User: The target is a NifB/NifX family molybdenum-iron cluster-binding protein from Eubacteriales. Where does this 70-residue minibinder sit on it?

Target: MIKVAFCSEDEIHIDAHFAQSSKVIIYEFDLLAYWEVAAISFPNAENRGYPDQEEDKVNQRLKVVKDCSILYCTNIGGPAAARLIQKNIYPLKAEAGTLIEDAAQRLHYLLQKNPPRWLQKKGGGLGNAHLHSGVNS

Starting binder: NEEEEEDLEMLEFLLRLMMELAGKSEEGWERVVENYLRIFEIFFKVKPPRLSREERRRRFREMVRRVRSQ

Predicted complex (target, then binder):
């Protein structure tokens, strides 16, 4: 199983910058299905644009997504992207207005078709022996 | 080395995922390539590879070609 985060304002679309999103929606995936497991709301940003406020917002969101493998947003700053990648959380930029459900469906399709090896390191892969047979490192 | 090849495999999976979201629009694909090159470069700043910058760029171009021919 893997977890994927979506930066959102309305819980329906990917429509938010990583550090400024009011909500993060988390889905969990296995080979059979995917489903929403969390919806986390953040306080509305009172002081957007200040450098130290941006780092605090990044830290706040990093704590929430620490167990995720992939994060969808519309934008992300270089330093924040680097911090995610250091934790093996991979940020993907989607067009604003992309449906969360559409992104989830397409990810699920690709995971079933050709799962990459690094997903086995994040929480035991997709939950079956099929992924286990790909371990040779 | 094997670690770098696993990382490249993971990056190709992510690129393929983003191309799926762009649909079959040439403009969408071009935007994905531009945006993803930035993530690819950040990745190699964080996880310093044994590959030269030139080799990483060459592999990125090959990766894009493979994903688009799918």
């Amino acid at each position: 199983m893997i977890k994927v985060a979506f930066c959102s304002e309305d819980e329906i679309h990917i429509d938010a910058h990583f550090a400024q999103s009011s909500k993060v929606i988390i889905y969990e995936f296995d080979l059979l299905a995917y489903w929403e497991v969390a919806a986390i709301s953040f306080p509305n940003a009172e002081n957007r644009g200040y450098p130290d406020q941006e780092e605090d917002k990044v830290n706040q969101r990093l704590k929430v997504v620490k167990d995720c493998s992939i994060l969808y947003c519309t934008n992300i700053g270089g330093p924040a992207a680097a911090r995610l990648i250091q934790k093996n959380i991979y940020p993907l930029k989607a067009e604003a207005g992309t449906l969360i459900e559409d992104a989830a469906q397409r990810l699920h399709y690709l995971l079933q078709k050709n799962p990459p090896r690094w997903l086995q390191k994040k929480g035991g892969g997709l939950g079956n022996a099929h992924l286990h047979s790909g371990v040779n490192s | 080395n094997e670690e770098e090849e696993e990382d490249l495999e993971m990056l190709e999976f992510l690129l393929r995922l983003m191309m799926e979201l762009a649909g079959k629009s040439e403009e969408g694909w071009e935007r994905v390539v531009e945006n993803y090159l930035r993530i690819f470069e950040i990745f190699f700043k964080v996880k310093p590879p044994r590959l030269s910058r030139e080799e990483r760029r060459r592999r990125f171009r090959e990766m894009v070609r493979r994903v688009r021919s799918q």

Reply: Binder helix 1 covers a hydrophobic patch around target Y90, L92, L110 and W118, while helix 2 lies against target A81, A82 and I85. All structures and changes in binding here are predictions, not measurements.

User: What does swapping binder residues R16->L/I39->V do?

Reply: R16 in helix 1 rests on target L110, and I39 in helix 2 grazes target I85 and P91. Predicted affinity is much lower. Both replacements only skim those partners, so shorter side chains may fit too loosely, though neither swap is isolated.

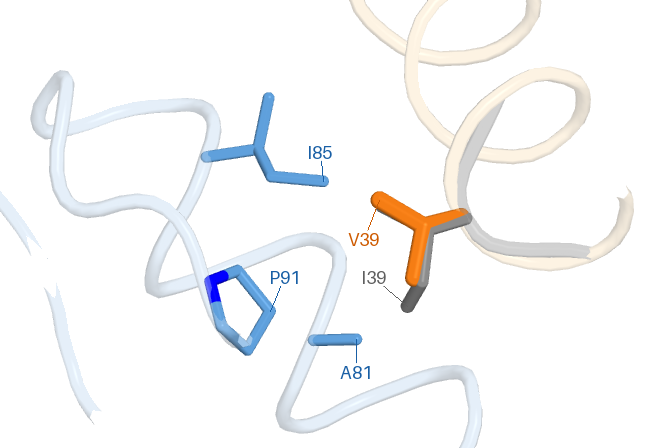
I39->V near target A81, I85 and P91, with the old side chain gray, the new orange and target residues blue. Throughout, dashed lines are the polar contacts of just the one model drawn; a bond that most other predictions lack is treated as absent in the text.

User: And R31->Y/V46->A?

Reply: In helix 2, R31 forms a salt bridge with target E95, and V46 meets target A82, I85 and Q86. The variant comes out behind in the prediction. Y31 loses the bridge and A46 offers the same neighbors less surface; either could matter.

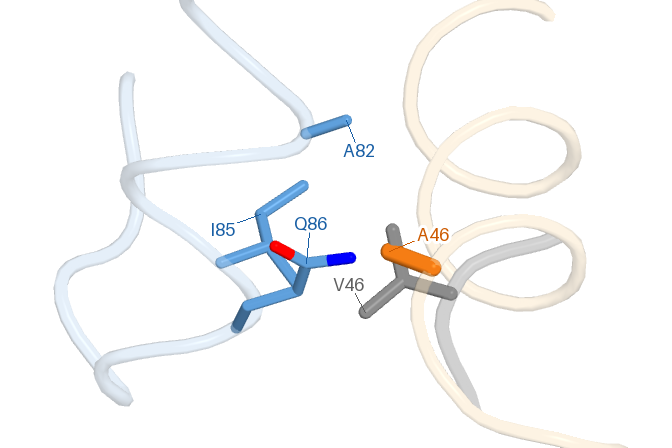
V46->A beside target A82, I85 and Q86.

User: What about E6->L/L21->F?

Reply: In helix 1, E6 pairs with target R117 and K121, and L21 touches target Y72, A103 and R106. These swaps are predicted to impair binding. L6 cannot form salt bridges, and F21 trades target Y72 for T98, so charge or fit may be responsible.

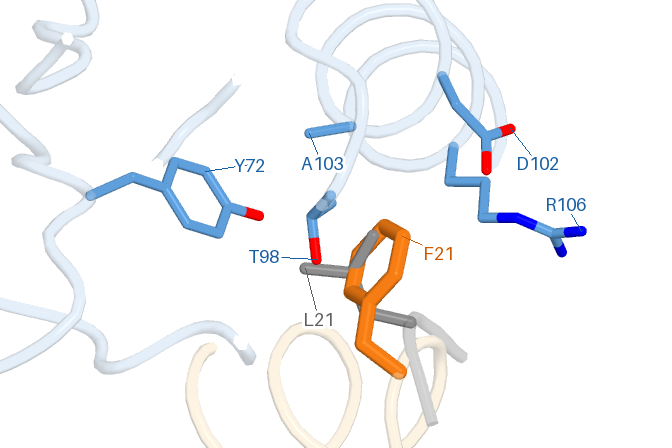
L21->F among target Y72, T98, A103 and R106.

User: How does F13->W fare?

Reply: F13 in helix 1 lies against target L107, L110, L111 and P116. Predicted affinity is higher, making this the baseline. W13 leaves L107 but reaches target W118 and L119 and hydrogen-bonds to the target's N114 backbone. The larger ring and its NH donor probably explain the gain.

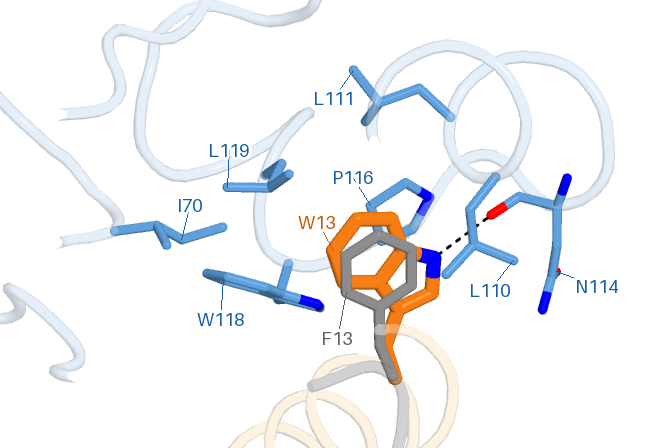
F13->W among target L110, L111, N114, P116 and W118.

User: What happens with L17->R?

Reply: L17 in helix 1 nestles among target L92, L107 and L110. The swap is expected to reduce affinity sharply. No reliable bound arrangement emerges, plausibly because burying a charge among leucines is costly.

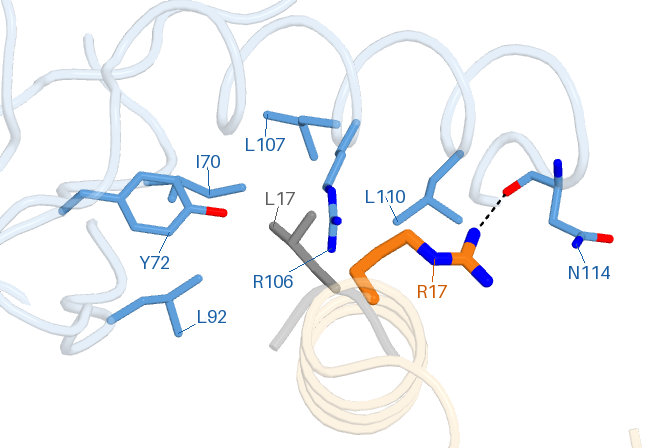
L17->R near target L92, L107 and L110.

User: And M10->R/I39->V?

Reply: M10 in helix 1 contacts target Y90 and W118, while I39 skims target I85 and P91. This pair comes out behind in the prediction. Both positions keep their partners, so the contacts offer no clear explanation.

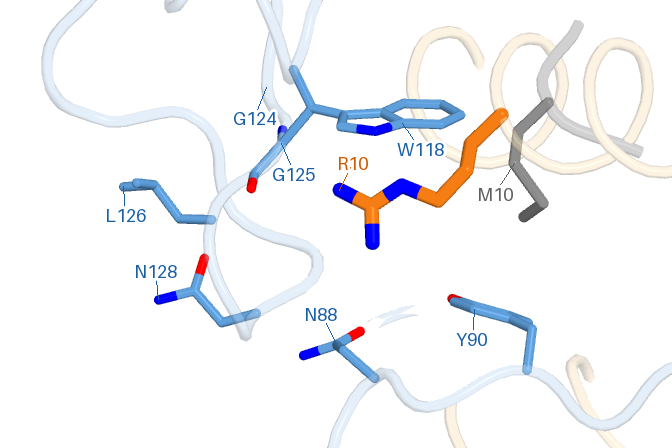
M10->R near target N88, Y90 and W118.

User: What about Y36->L?

Reply: Y36 in helix 2 only brushes target L92. Predicted affinity is far lower. L36 makes no lasting target contact, but so small a loss hardly explains the result. Perhaps tyrosine supports the binder's own fold.

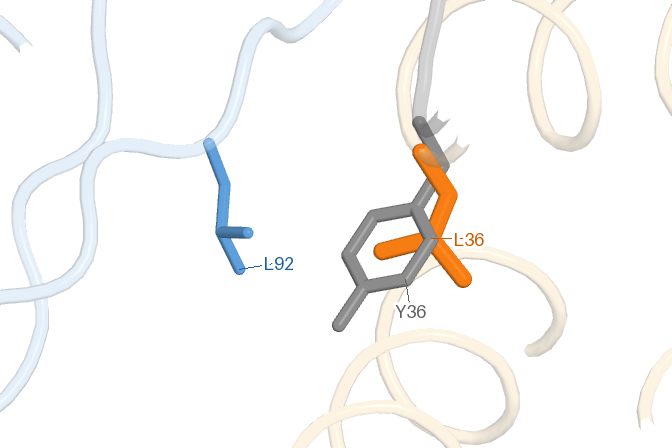
Y36->L beside target L92.

User: How does E20->Q/R31->K compare?

Reply: E20 in helix 1 forms a salt bridge with target R106, as R31 does with target E95. Predicted affinity is about the same, and the baseline stays. Both bridges disappear, while Q20 keeps a backbone hydrogen bond to R106, suggesting these charge pairs add little.

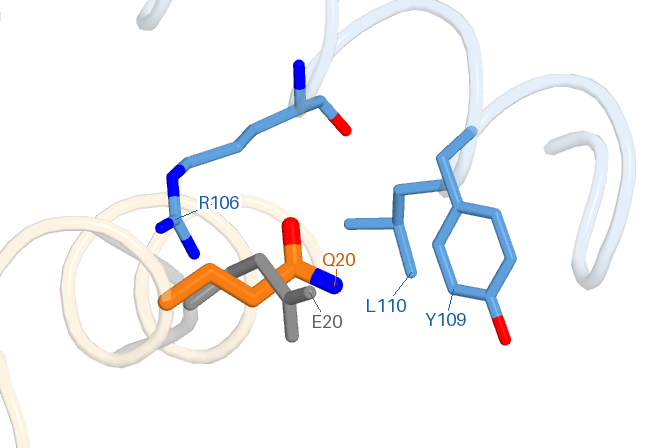
E20->Q near target R106, Y109 and L110.

User: And E9->G/K47->R?

Reply: E9 in helix 1 grazes target R117, and loop residue K47 hydrogen-bonds to target N88. Predicted binding hardly changes, so neither swap is kept. G9 loses contact, while R47 bonds to target N88 and Y90. The effects may be small or may cancel.

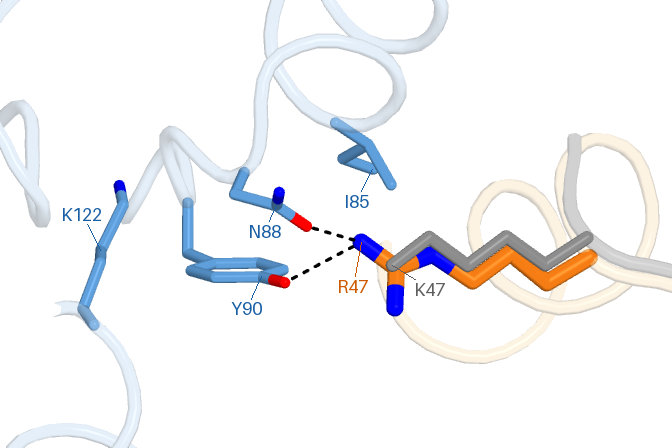
K47->R near target I85, N88 and Y90.

User: What does V46->I do?

Reply: V46 sits against target A82, I85 and Q86. The variant comes out level in the prediction and is not adopted. Isoleucine meets the same residues, apparently gaining little from its extra carbon.

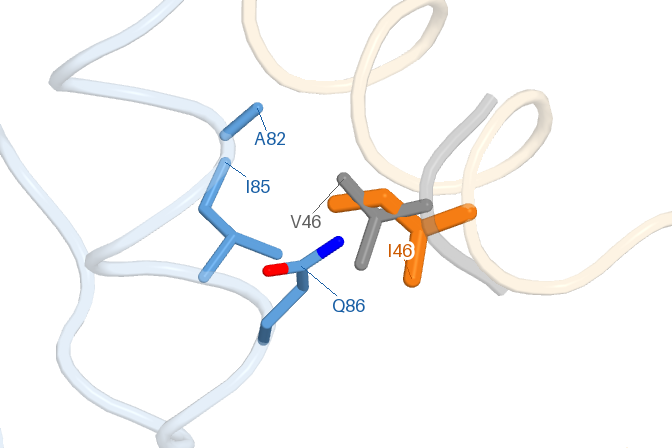
V46->I beside target A82, I85 and Q86.

User: What about E20->L/I42->V?

Reply: E20 pairs with target R106, and I42 in helix 2 covers target A81, A82 and I85. Expected affinity is essentially unchanged, leaving the baseline in place. V42 retains those neighbors. L20 keeps the backbone hydrogen bond and leans on target R106 and L110, perhaps offsetting the lost salt bridge.

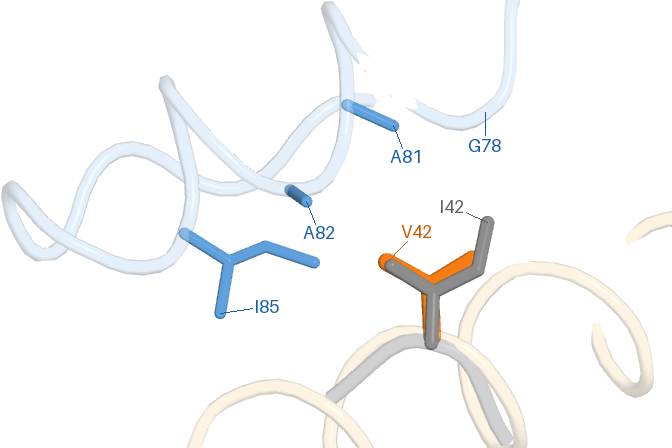
I42->V against target G78, A81, A82 and I85.

User: And R16->F/L21->F?

Reply: R16 now lightly touches target L110 and N114, while L21 meets target Y72, A103 and R106. The pair is predicted to impair binding. F16 rests on L110 and F21 keeps its partners, but binder L14 loses target W118. The added bulk may shift helix 1.

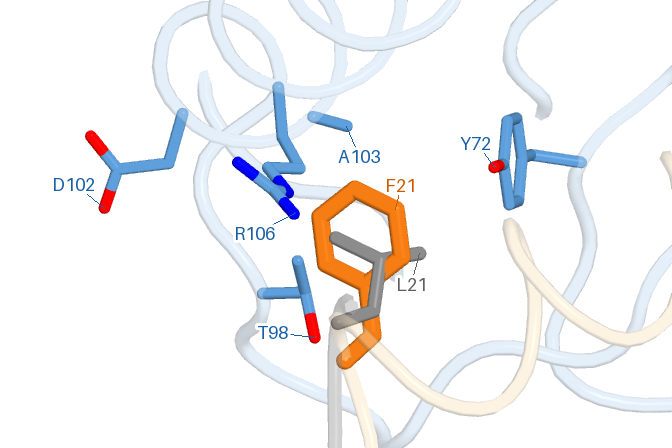
L21->F among target Y72, A103 and R106.

User: How does N35->D/R38->F fare?

Reply: In helix 2, N35 brushes target K93, and R38 hydrogen-bonds to the target's I76 backbone. The variant comes out ahead in the prediction, and both swaps join W13 in the baseline. D35 contacts K93, while F38 spreads over target I76, G78, A81 and K93. Broader packing and less positive charge near that lysine may both help, but their shares are unknown.

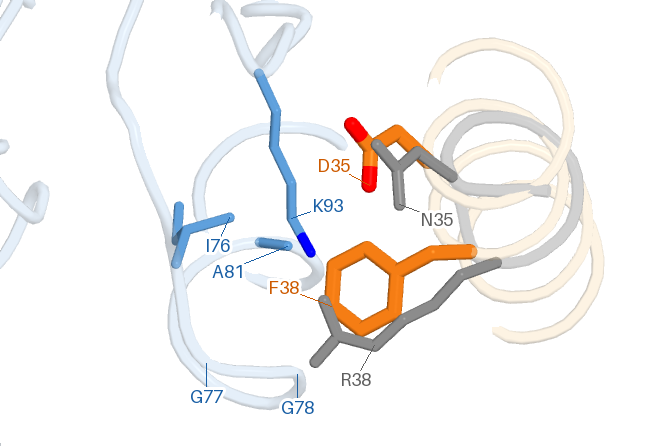
N35->D/R38->F near target I76, G78, A81 and K93.

User: What happens with E20->H?

Reply: E20 now lies against target R106 and Y109, with its backbone bonded to R106. Predicted affinity is lower. H20 preserves these contacts, leaving the cause unclear, although binder L21 shifts from target Y72 to T98.

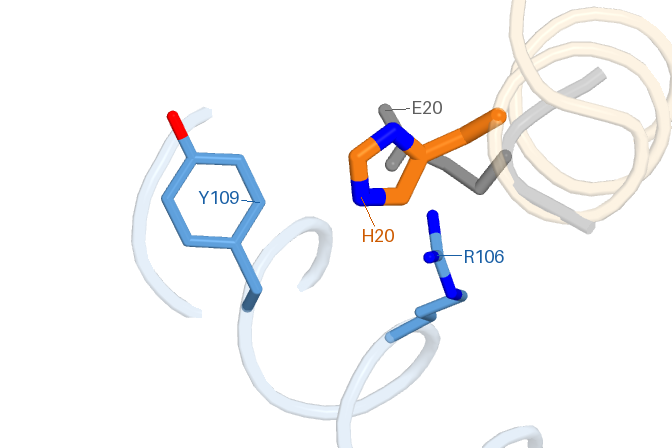
E20->H beside target R106 and Y109.

User: And M10->I/I39->V?

Reply: M10 touches target Y90 and W118, and I39 now rests on target P91. The swaps are expected to reduce affinity greatly. I10 keeps both partners, while V39 only grazes target I85 and P91. Every variant containing V39 has lost ground, which casts suspicion on it, but it never appears alone.

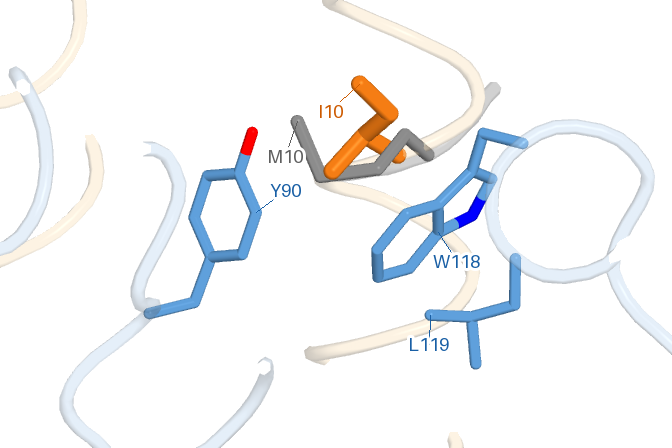
M10->I near target Y90, W118 and L119.

User: What about R31->I/F43->A?

Reply: R31 pairs with target E95, and F43 in helix 2 leans on target Y90. This variant comes out far behind in the prediction. I31 loses contact, and A43 scarcely reaches target I85 and Y90. Since losing the bridge is tolerated in another variant, the missing ring is the likelier cause.

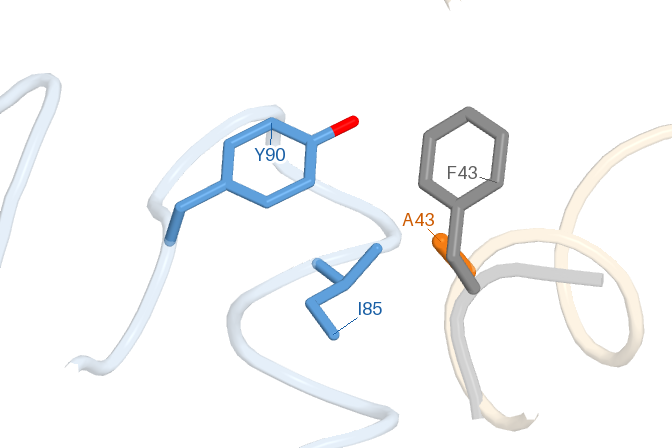
F43->A beside target I85 and Y90.

User: How does F43->H/K47->Y compare?

Reply: F43 contacts target Y90, and K47 hydrogen-bonds to target N88. The pair is predicted to improve binding and enters the baseline. H43 hydrogen-bonds to Y90, while Y47 rests on target I85 and bonds to the backbone of target I85 and Q86. Rings with polar groups seem to suit this patch, though neither swap can take sole credit.

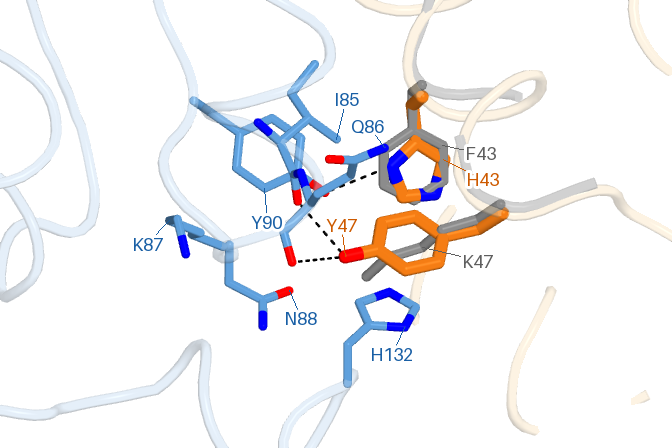
F43->H/K47->Y near target I85, Q86, N88 and Y90.

User: Which design is best overall?

Reply: The one carrying F13->W/N35->D/R38->F/F43->H/K47->Y, whose predicted affinity is much higher than the starting binder's, with a confidently modelled interface.

Final binder: NEEEEEDLEMLEWLLRLMMELAGKSEEGWERVVEDYLFIFEIHFKVYPPRLSREERRRRFREMVRRVRSQ

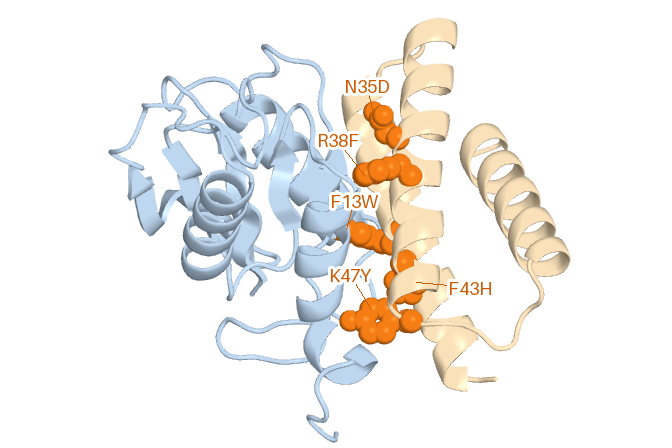
The final complex, with the target pale blue, the binder pale orange and changed side chains as orange spheres.

User: What does this target want from a binder?

Reply: The predictions favor a hydrophobic face on binder helix 1, built from M10, W13, L14, L17, M18 and L21, with tryptophan also bonding to the target backbone. Along helix 2 and the following loop, they favor acidic D35 together with aromatic F38 near target K93, aliphatic side chains at 39, 42 and 46, and the hydrogen-bonding rings H43 and Y47 as a pair. Salt bridges from binder positions 20 and 31 appear dispensable.

They disfavor arginine at binder position 17, histidine at 20 and leucine in place of Y36. Less certainly, because the evidence comes from paired swaps, they also argue against phenylalanine at 21, valine at 39, alanine at 43 and replacing M10 or R16.